# Design review: a minibinder for a DUF6751 family protein

The target was a DUF6751 family protein from Oscillospiraceae.

Target sequence: MQLCREAITYYRLDESDRIIEAIPLRGSWFAKSVSGLTDKGLAFAQVVECRIPVENAPDGFAPRAGDMLLRGAPPADAQTAAALKRAHGAATVKAVRDNRRTVLAPHWKLEVV

Starting binder sequence: QPYNPEYQEMYRMLQQGMASIKDLKMMLSTAIENEDDPNESREERRLRRFLKRLIRRQLRRALRAQ

This is the structural model for those sequences.
Amino acid sequence: MQLCREAITYYRLDESDRIIEAIPLRGSWFAKSVSGLTDKGLAFAQVVECRIPVENAPDGFAPRAGDMLLRGAPPADAQTAAALKRAHGAATVKAVRDNRRTVLAPHWKLEVV
Amino acid sequence: QPYNPEYQEMYRMLQQGMASIKDLKMMLSTAIENEDDPNESREERRLRRFLKRLIRRQLRRALRAQ
């Protein structure tokens, strides 16, 4: 069994949150807890870290914050970003790390919430 | 730290001999990137350093066998 073989769908959104493109990919999907101090004390939040090898992405793939990820293949019954979030648990890209310059394993790292 | 799912999956794959050369390169790249993580706990750093040594050993072995 190999890393970065999980089905992931990347959704490119326009400024009105309409879906411009749906890109099926293979990558990794790891949910972890992070902690922080709030006005109410120590709190924990979930962050998903997703790694997408460059060879698994189409030429010109350029992920950005504000776009959307879904764990799995694109569902046939969902046509809007809101429906994907509500019905299928799609998450918003909050941060993108460009790891394409690493020699060992060029890839994108995405943090989604 | 008892819960870092990425490191747990790496360790599972390494213990079971399931990691390909491509997997080992991704794991090593991840461990190197995380050396700069300011949110890393002491236990998480200890696990990362342990995994990095194990990954390097398996990667060298796999490359020699090609």
């Amino acid at each position: 069994m190999q890393l970065c073989r999980e089905a992931i769908t990347y959704y490119r959104l326009d400024e009105s949150d309409r879906i411009i493109e749906a890109i099926p990919l293979r990558g990794s999907w790891f949910a972890k807890s992070v902690s922080g101090l709030t006005d109410k004390g120590l709190a924990f939040a979930q962050v998903v870290e997703c790694r997408i090898p460059v060879e698994n992405a189409p030429d010109g793939f350029a992920p950005r914050a504000g776009d959307m990820l879904l764990r799995g293949a694109p569902p046939a019954d969902a046509q809007t970003a809101a429906a994907l979030k509500r019905a299928h648990g799609a998450a918003t890209v909050k941060a993108v790390r460009d790891n394409r310059r690493t020699v060992l394993a060029p890839h994108w790292k995405l943090e989604v919430v | 730290q008892p819960y870092n799912p990425e490191y747990q999956e790496m360790y599972r794959m390494l213990q079971q001999g399931m990691a390909s050369i491509k997997d080992l390169k991704m794991m090593l790249s991840t461990a190197i990137e995380n050396e700069d993580d300011p949110n890393e706990s002491r236990e998480e750093r200890r696990l990362r350093r342990f995994l990095k040594r194990l990954i390097r050993r398996q990667l060298r072995r796999a490359l020699r066998a090609q």

All structures and effects on binding described here came from computation, not from experiment.

## Asp23 to Asn

Swapping the binder's Asp23 to Asn decreased predicted affinity. The aspartate, in helix 2, had rested against target Gln2 and hydrogen-bonded to the backbone of target Leu3. Asparagine touched Leu3 but did not make that bond, perhaps because a neutral amide is a weaker acceptor than a carboxylate. The starting design remained the running best.

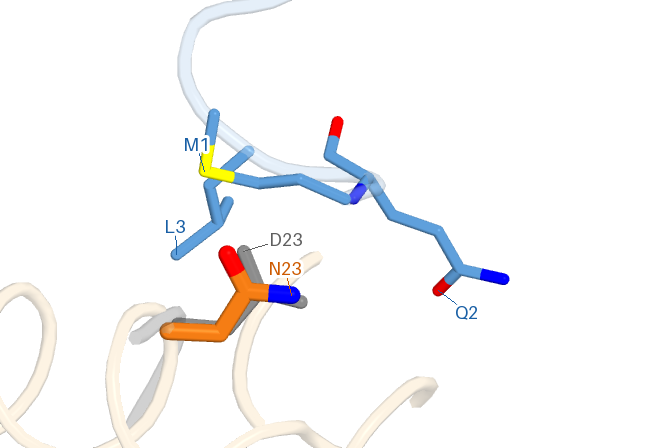
Asp23 to Asn, with the old side chain in gray, the new one in orange, and target Met1, Gln2 and Leu3 in blue. These views use one predicted model apiece and draw its polar contacts as dashes; the text follows the consensus of the predictions, so the two can differ.

## Glu9 to Lys and Glu33 to Lys

The variant with Glu9 and Glu33 both changed to Lys was expected to be a much weaker binder. Glu9 in helix 1 had leaned on target Phe30, while Glu33 in helix 2 had formed salt bridges with target Arg51, Arg97 and Lys109. The variant could not be placed reliably on the target. Repulsion between Lys33 and that basic patch was a likely cause, though neither swap was tested alone.

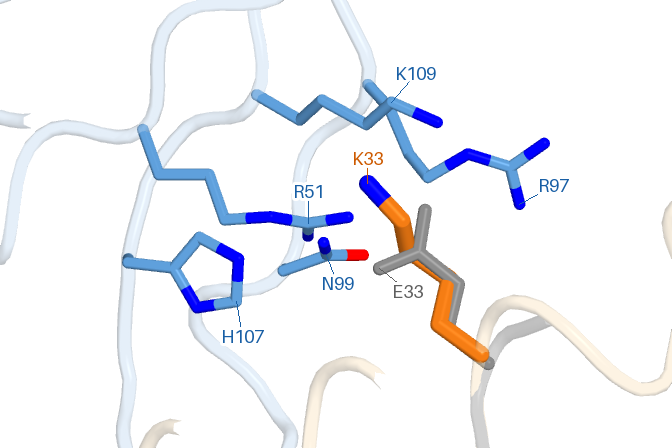
Glu33 to Lys, overlaid on the earlier design's pose, with target Arg51, Arg97 and Lys109.

## Ser29 to Asn

Ser29 to Asn was predicted to be tolerated, but brought no gain and was not kept. Both side chains lay against target Leu104 from helix 2, suggesting room for the larger amide. Elsewhere, the binder's Asp23 traded its contacts with target Gln2 and Leu3 for a salt bridge to target Arg5.

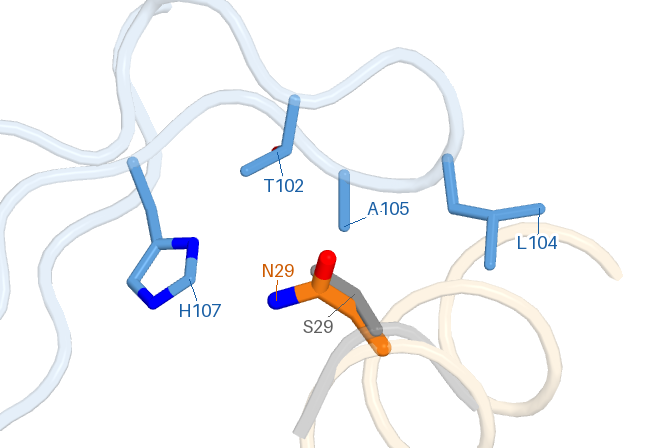
Ser29 to Asn beside target Thr102, Leu104, Ala105 and His107.

## Met13 to Glu and Met18 to Asp

With Met13 to Glu and Met18 to Asp, the modelled interface deteriorated. Met13 in helix 1 had covered target Gln2 and Leu3, and Met18 in the following loop had met target Met1. Glu13 only grazed Leu3, and Asp18 found no lasting partner. The binder's Asp23 again turned to target Arg5, and its Met26 lost Leu3. Charged groups were probably poor replacements for methionine against this largely nonpolar stretch.

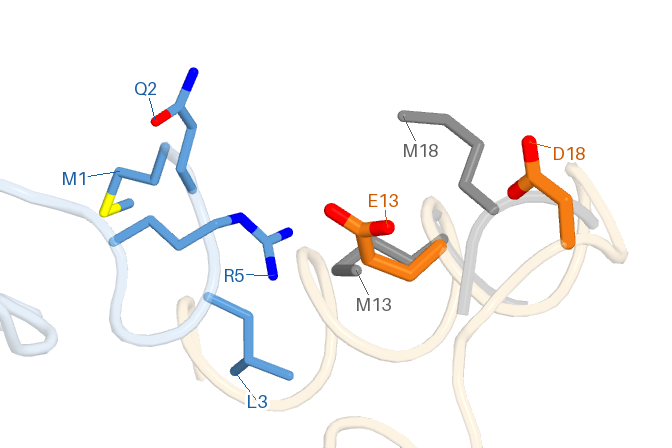
Met13 to Glu and Met18 to Asp near target Met1, Gln2, Leu3 and Arg5.

## Met26 to Thr and Ser29 to Leu

Pairing Met26 to Thr with Ser29 to Leu was predicted to be severely damaging. Met26 had reached from helix 2 to target Leu3, Cys4, Ala105 and His107, with Ser29 against target Leu104. No dependable binding arrangement emerged for the variant. A short, branched threonine may have left methionine's space unfilled, but a cost from the leucine could not be excluded.

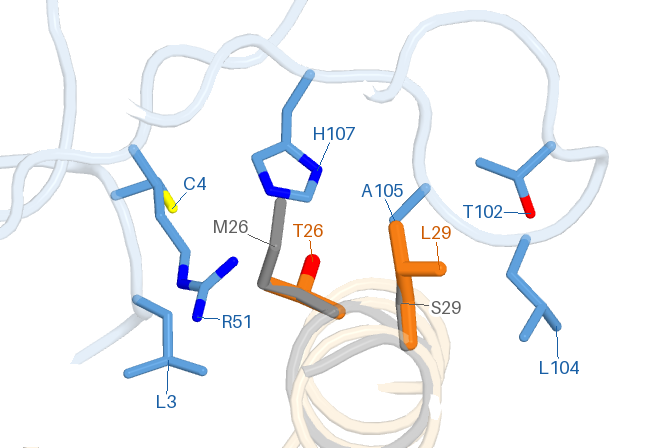
Met26 to Thr and Ser29 to Leu with target Leu3, Cys4, Leu104, Ala105 and His107.

## Thr30 to Asp and Asp37 to Tyr

Predicted affinity decreased sharply when Thr30 to Asp was combined with Asp37 to Tyr. Thr30 in helix 2 had touched and hydrogen-bonded to target Arg51, whereas Asp37, in a loop, had only brushed target Lys32. An acid beside an arginine might have seemed a good match, but the variant's placement was too uncertain for contacts to explain the loss.

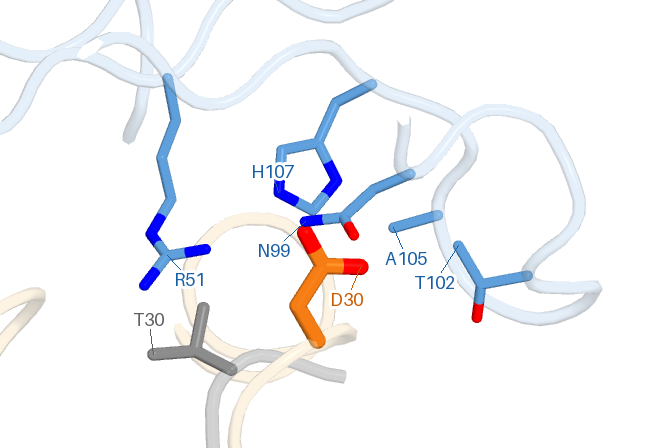
Thr30 to Asp, overlaid on the earlier design's pose, near target Arg51, Asn99 and His107.

## Asp23 to Phe and Lys25 to Glu

Asp23 to Phe together with Lys25 to Glu gave a variant expected to bind far more weakly. Asp23 had bonded to the backbone of target Leu3, and Lys25, also in helix 2, had lain along target Leu104. Phenylalanine's side chain cannot make that bond, and glutamate offers a shorter nonpolar stem than lysine. Either could have mattered, but the modelled complex was too unreliable to tell.

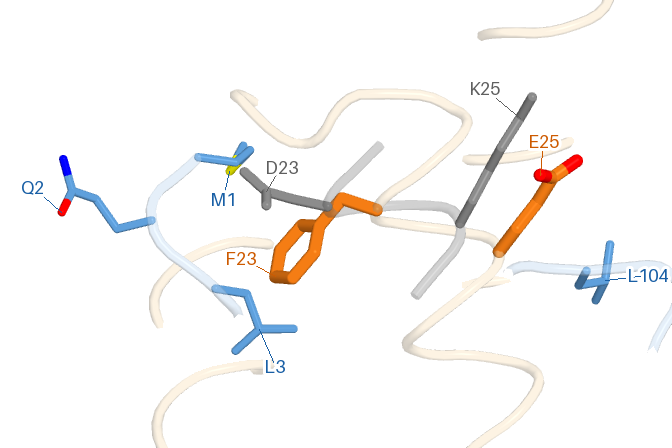
Asp23 to Phe and Lys25 to Glu with target Met1, Gln2, Leu3 and Leu104.

## Met26 to Phe

Swapping Met26 to Phe increased predicted affinity, and this variant became the running best. The ring kept methionine's contacts with target Leu3, Cys4, Ala105 and His107 and also reached Met1, Arg51 and Pro53. Nearby, the binder's Lys22 and Asp23 settled against target Met1, and Asp23 added a hydrogen bond to the backbone of target Gln2. A broad, rigid side chain apparently filled this hollow better and may have steadied the target's N-terminus.

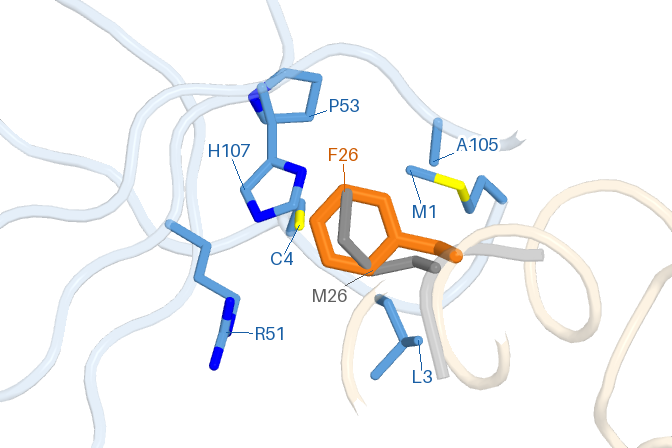
Met26 to Phe among target Met1, Leu3, Cys4, Arg51, Pro53, Ala105 and His107.

## Glu6 to Gln and Met27 to Ile

On the Phe26 design, Glu6 to Gln with Met27 to Ile was predicted to be highly damaging. In helix 1, Gln6 still touched target Phe30 but lost glutamate's packing and salt bridge with target Arg51. In helix 2, Ile27 met target Leu3 as methionine had. The salt bridge from binder Glu44 to target Lys32 also disappeared. The contacts pointed toward the lost charge at position 6, without clearing the isoleucine.

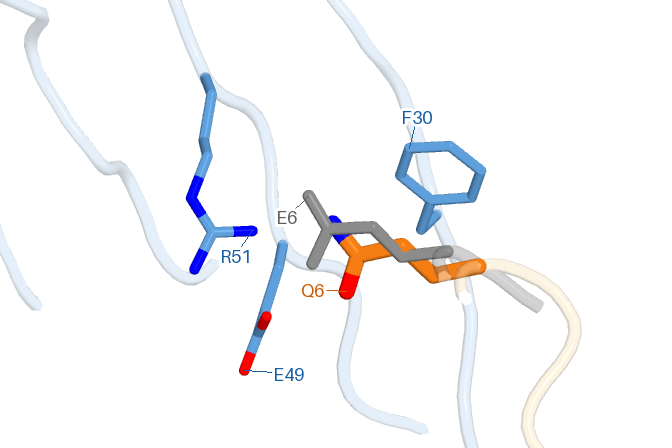
Glu6 to Gln beside target Phe30, Glu49 and Arg51.

## Leu28 to Asn and Glu44 to Lys

The modelled interface deteriorated greatly with Leu28 to Asn and Glu44 to Lys. Leu28 in helix 2 had made a hydrophobic contact with target Leu104, which asparagine hardly reached, and the binder's Ser29 lost Leu104 as well. In helix 3, Glu44 had paired with target Lys32, whereas Lys44 made no consistent contact. Both the lost packing and the reversed charge plausibly contributed.

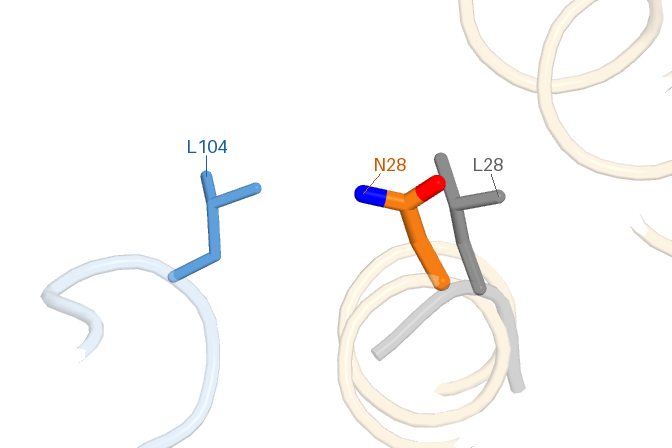
Leu28 to Asn next to target Leu104.

## Glu6 to Arg

Glu6 to Arg alone caused a large decrease in predicted affinity. Glutamate had bridged to target Arg51 while sitting close to the like charge of target Glu49. Arginine bridged to Glu49 instead and stayed against target Phe30, but the binder's Glu9, Ser29 and Thr30 lost contacts with target Phe30, Thr102 and Arg51, respectively. The salt bridges did not appear interchangeable: pairing with Arg51 seemed worth the nearby repulsion.

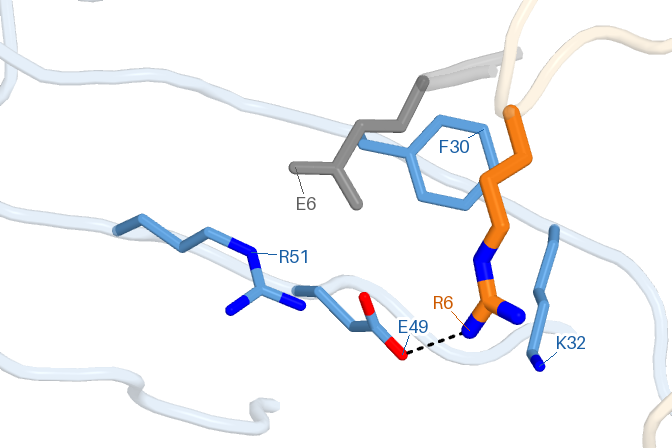
Glu6 to Arg with target Phe30, Lys32, Glu49 and Arg51.

## Lys25 to Arg

Lys25 to Arg left predicted affinity essentially unchanged, so the Phe26 design stayed the running best. Arginine lay along target Leu104 as lysine had and added a hydrogen bond to its backbone. That bond may have done little more than replace one to water.

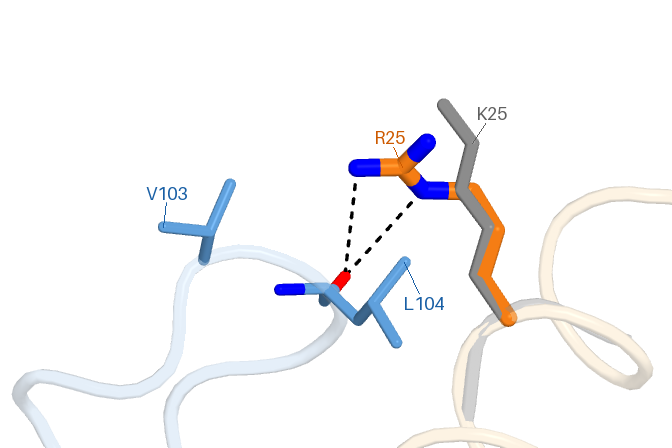
Lys25 to Arg beside target Val103 and Leu104.

## Asp23 to Asn and Glu33 to Lys

A much weaker binder was expected from Asp23 to Asn combined with Glu33 to Lys. Asp23 had hydrogen-bonded to the backbone of target Gln2 and Leu3, and Glu33 had bridged to target Arg51 and Arg97. The variant had no well-defined position on the target. Asn23 had already been unfavorable alone in the starting design, and a lysine facing the arginines probably compounded the loss.

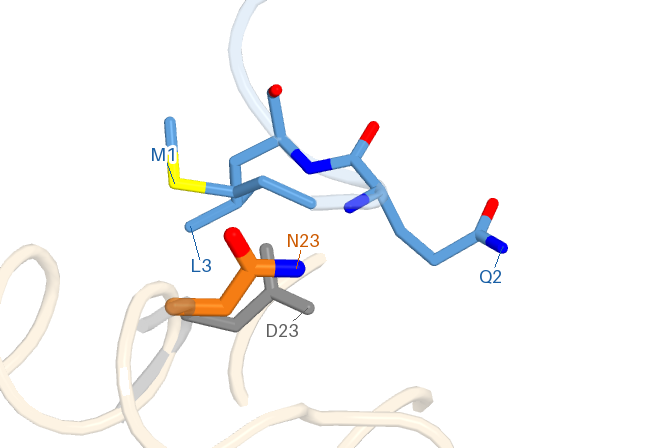
Asp23 to Asn, overlaid on the earlier design's pose, with target Met1, Gln2 and Leu3.

## Glu6 to Asp and Glu44 to Arg

Glu6 to Asp with Glu44 to Arg was predicted to be very damaging. Asp6 kept its charge and its contact with target Phe30 but no longer engaged target Arg51, presumably because it was too short. Arg44 put a positive charge beside target Lys32, where there had been a salt bridge, and the bridge from binder Lys22 to target Glu55 was also lost. The share of each swap remained unknown.

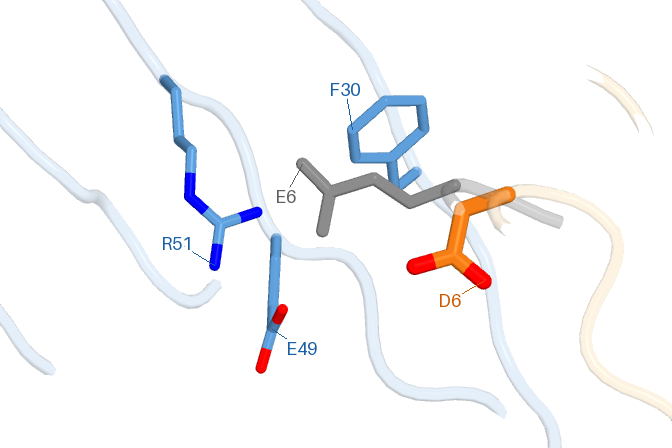
Glu6 to Asp near target Phe30, Glu49 and Arg51.

## Ser29 to Phe

Ser29 to Phe was predicted to be tolerated without benefit and was not carried forward. Serine had hydrogen-bonded to target Thr102 and touched Leu104. The ring gave up that bond and spread across target Asn99, Thr102, Leu104 and His107, while binder Glu6 lost its packing against target Arg51. The gains and losses may have cancelled.

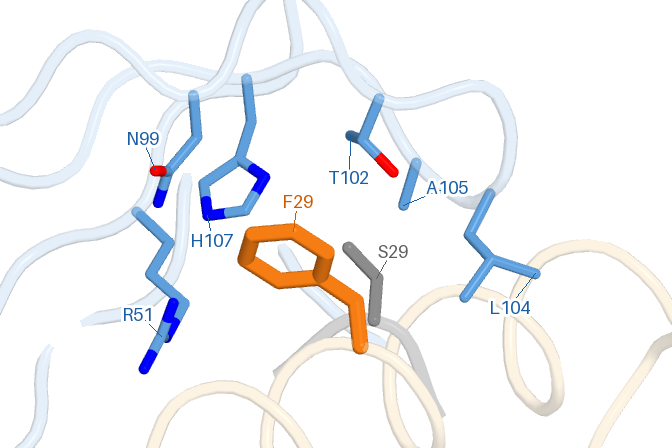
Ser29 to Phe with target Asn99, Thr102, Leu104 and His107.

## Lys25 to Arg and Thr30 to Ser

The modelled interface improved with Lys25 to Arg and Thr30 to Ser, making this variant the running best. Arg25 stayed against target Leu104 and hydrogen-bonded to the backbone of Val103 and Leu104. In the Phe26 design, Thr30 had merely touched target Arg51, whereas Ser30 also hydrogen-bonded to it. The binder's Ser29 gained packing with target Ala105 and its Asn34 a bond to target Lys109, although its Glu6 and Glu33 lost some packing. Since Arg25 alone had been neutral, the gain probably depended on Ser30, by itself or together with the arginine.

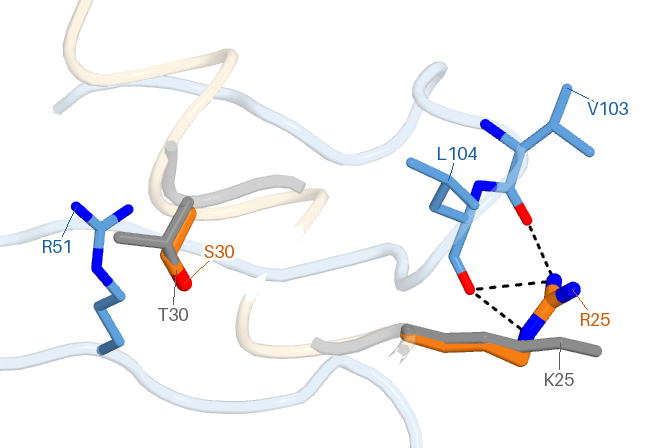
Lys25 to Arg and Thr30 to Ser with target Arg51, Val103 and Leu104.

## Ser29 to Ala

In the design carrying Arg25, Phe26 and Ser30, swapping Ser29 to Ala made no appreciable difference to predicted affinity and was not kept. Alanine preserved the packing against target Leu104 and Ala105 but lost serine's hydrogen bond to the Ala105 backbone, which suggested that the hydroxyl contributed little.

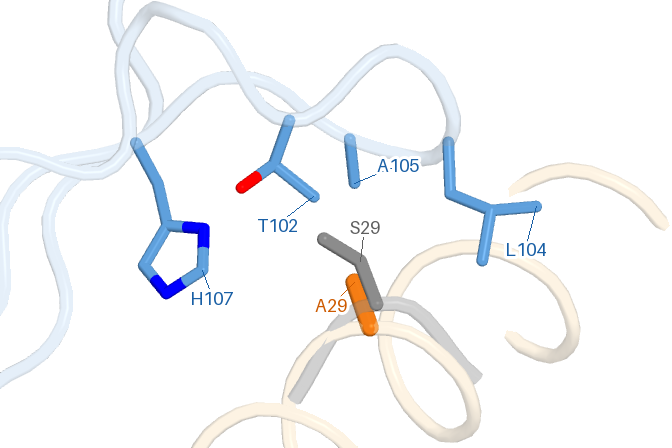
Ser29 to Ala near target Thr102, Leu104, Ala105 and His107.

## Leu28 to Ile and Ser29 to Tyr

Leu28 to Ile with Ser29 to Tyr decreased predicted affinity steeply. Both original residues had touched target Leu104, and neither replacement did. Tyr29 instead lay against target Asn99, Thr102 and His107, hydrogen-bonding to Asn99, while the binder's Arg25 lost its bonds to the target backbone. A loosened hold around Leu104 was a plausible cause. Phenylalanine had been tolerated at position 29 in an earlier design, so bulk there was not a sufficient explanation.

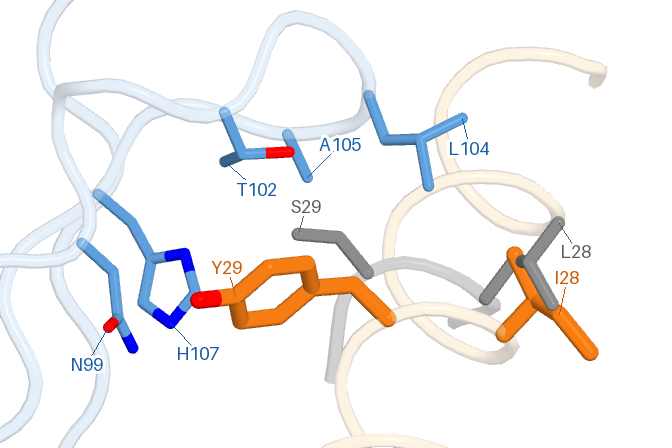
Leu28 to Ile and Ser29 to Tyr with target Asn99, Thr102, Leu104 and His107.

## Met18 to Glu and Glu33 to Asp

With Met18 to Glu and Glu33 to Asp, the variant was expected to bind about as well as the running best, which it did not replace. Met18 had only skimmed target Gln2, and Glu18 made a backbone hydrogen bond with it. Asp33 kept the salt bridges to target Arg51 and Arg97, lost the one to Lys109 and gained a hydrogen bond to Asn99. Charge appeared to matter more than length at position 33.

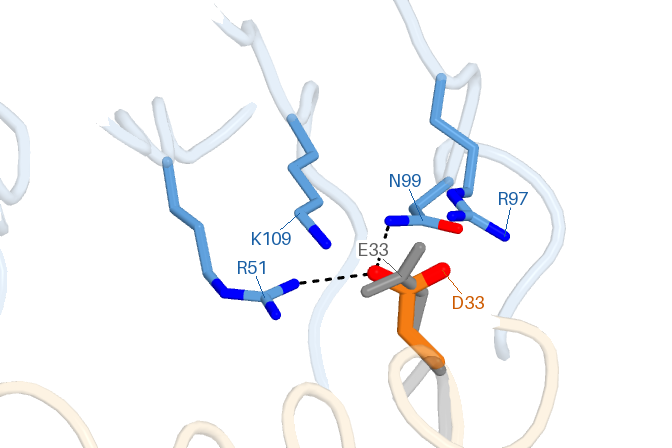
Glu33 to Asp among target Arg51, Arg97, Asn99 and Lys109.

## The resulting design and what the target wants

The best design overall carried Lys25 to Arg, Met26 to Phe and Thr30 to Ser. Its interface was modelled with confidence, and it was expected to be a stronger binder than the starting design.

Final binder sequence: QPYNPEYQEMYRMLQQGMASIKDLRFMLSSAIENEDDPNESREERRLRRFLKRLIRRQLRRALRAQ

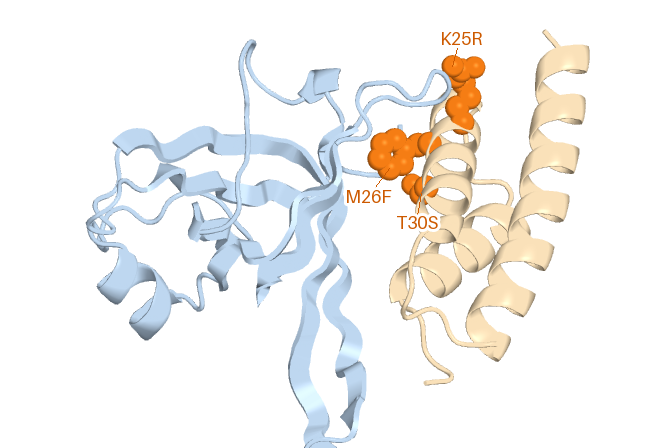
The whole final complex, with the target in pale blue, the binder in pale orange and the side chains changed from the start as orange spheres.

The predictions favored an interface carried by helix 2, with a large hydrophobic residue at binder position 26 filling the hollow around target Leu3, Cys4, Pro53 and His107. Phenylalanine there was the only single swap predicted to be advantageous. At the target's N-terminus, they favored Asp23 as a hydrogen-bond acceptor for the backbone, with nonpolar support such as Met13.

Around target Arg51, the predictions favored glutamate at binder position 6, a small hydroxyl side chain at 30 and an acid of either length at 33. They also appeared to favor Glu44 opposite target Lys32, and Leu28 with a long basic residue at 25 against target Leu104, although positions 28 and 44 were only changed in paired swaps. Binder position 29 was permissive, accepting Asn, Phe or Ala as single swaps without gain.

The changes to avoid, by these predictions, were positive charges facing the target's basic residues, removal of the acid at 6 or 23, and swaps that stripped nonpolar packing from target Leu3 or Leu104. An added contact did not by itself raise predicted affinity, and had to be weighed against those lost elsewhere.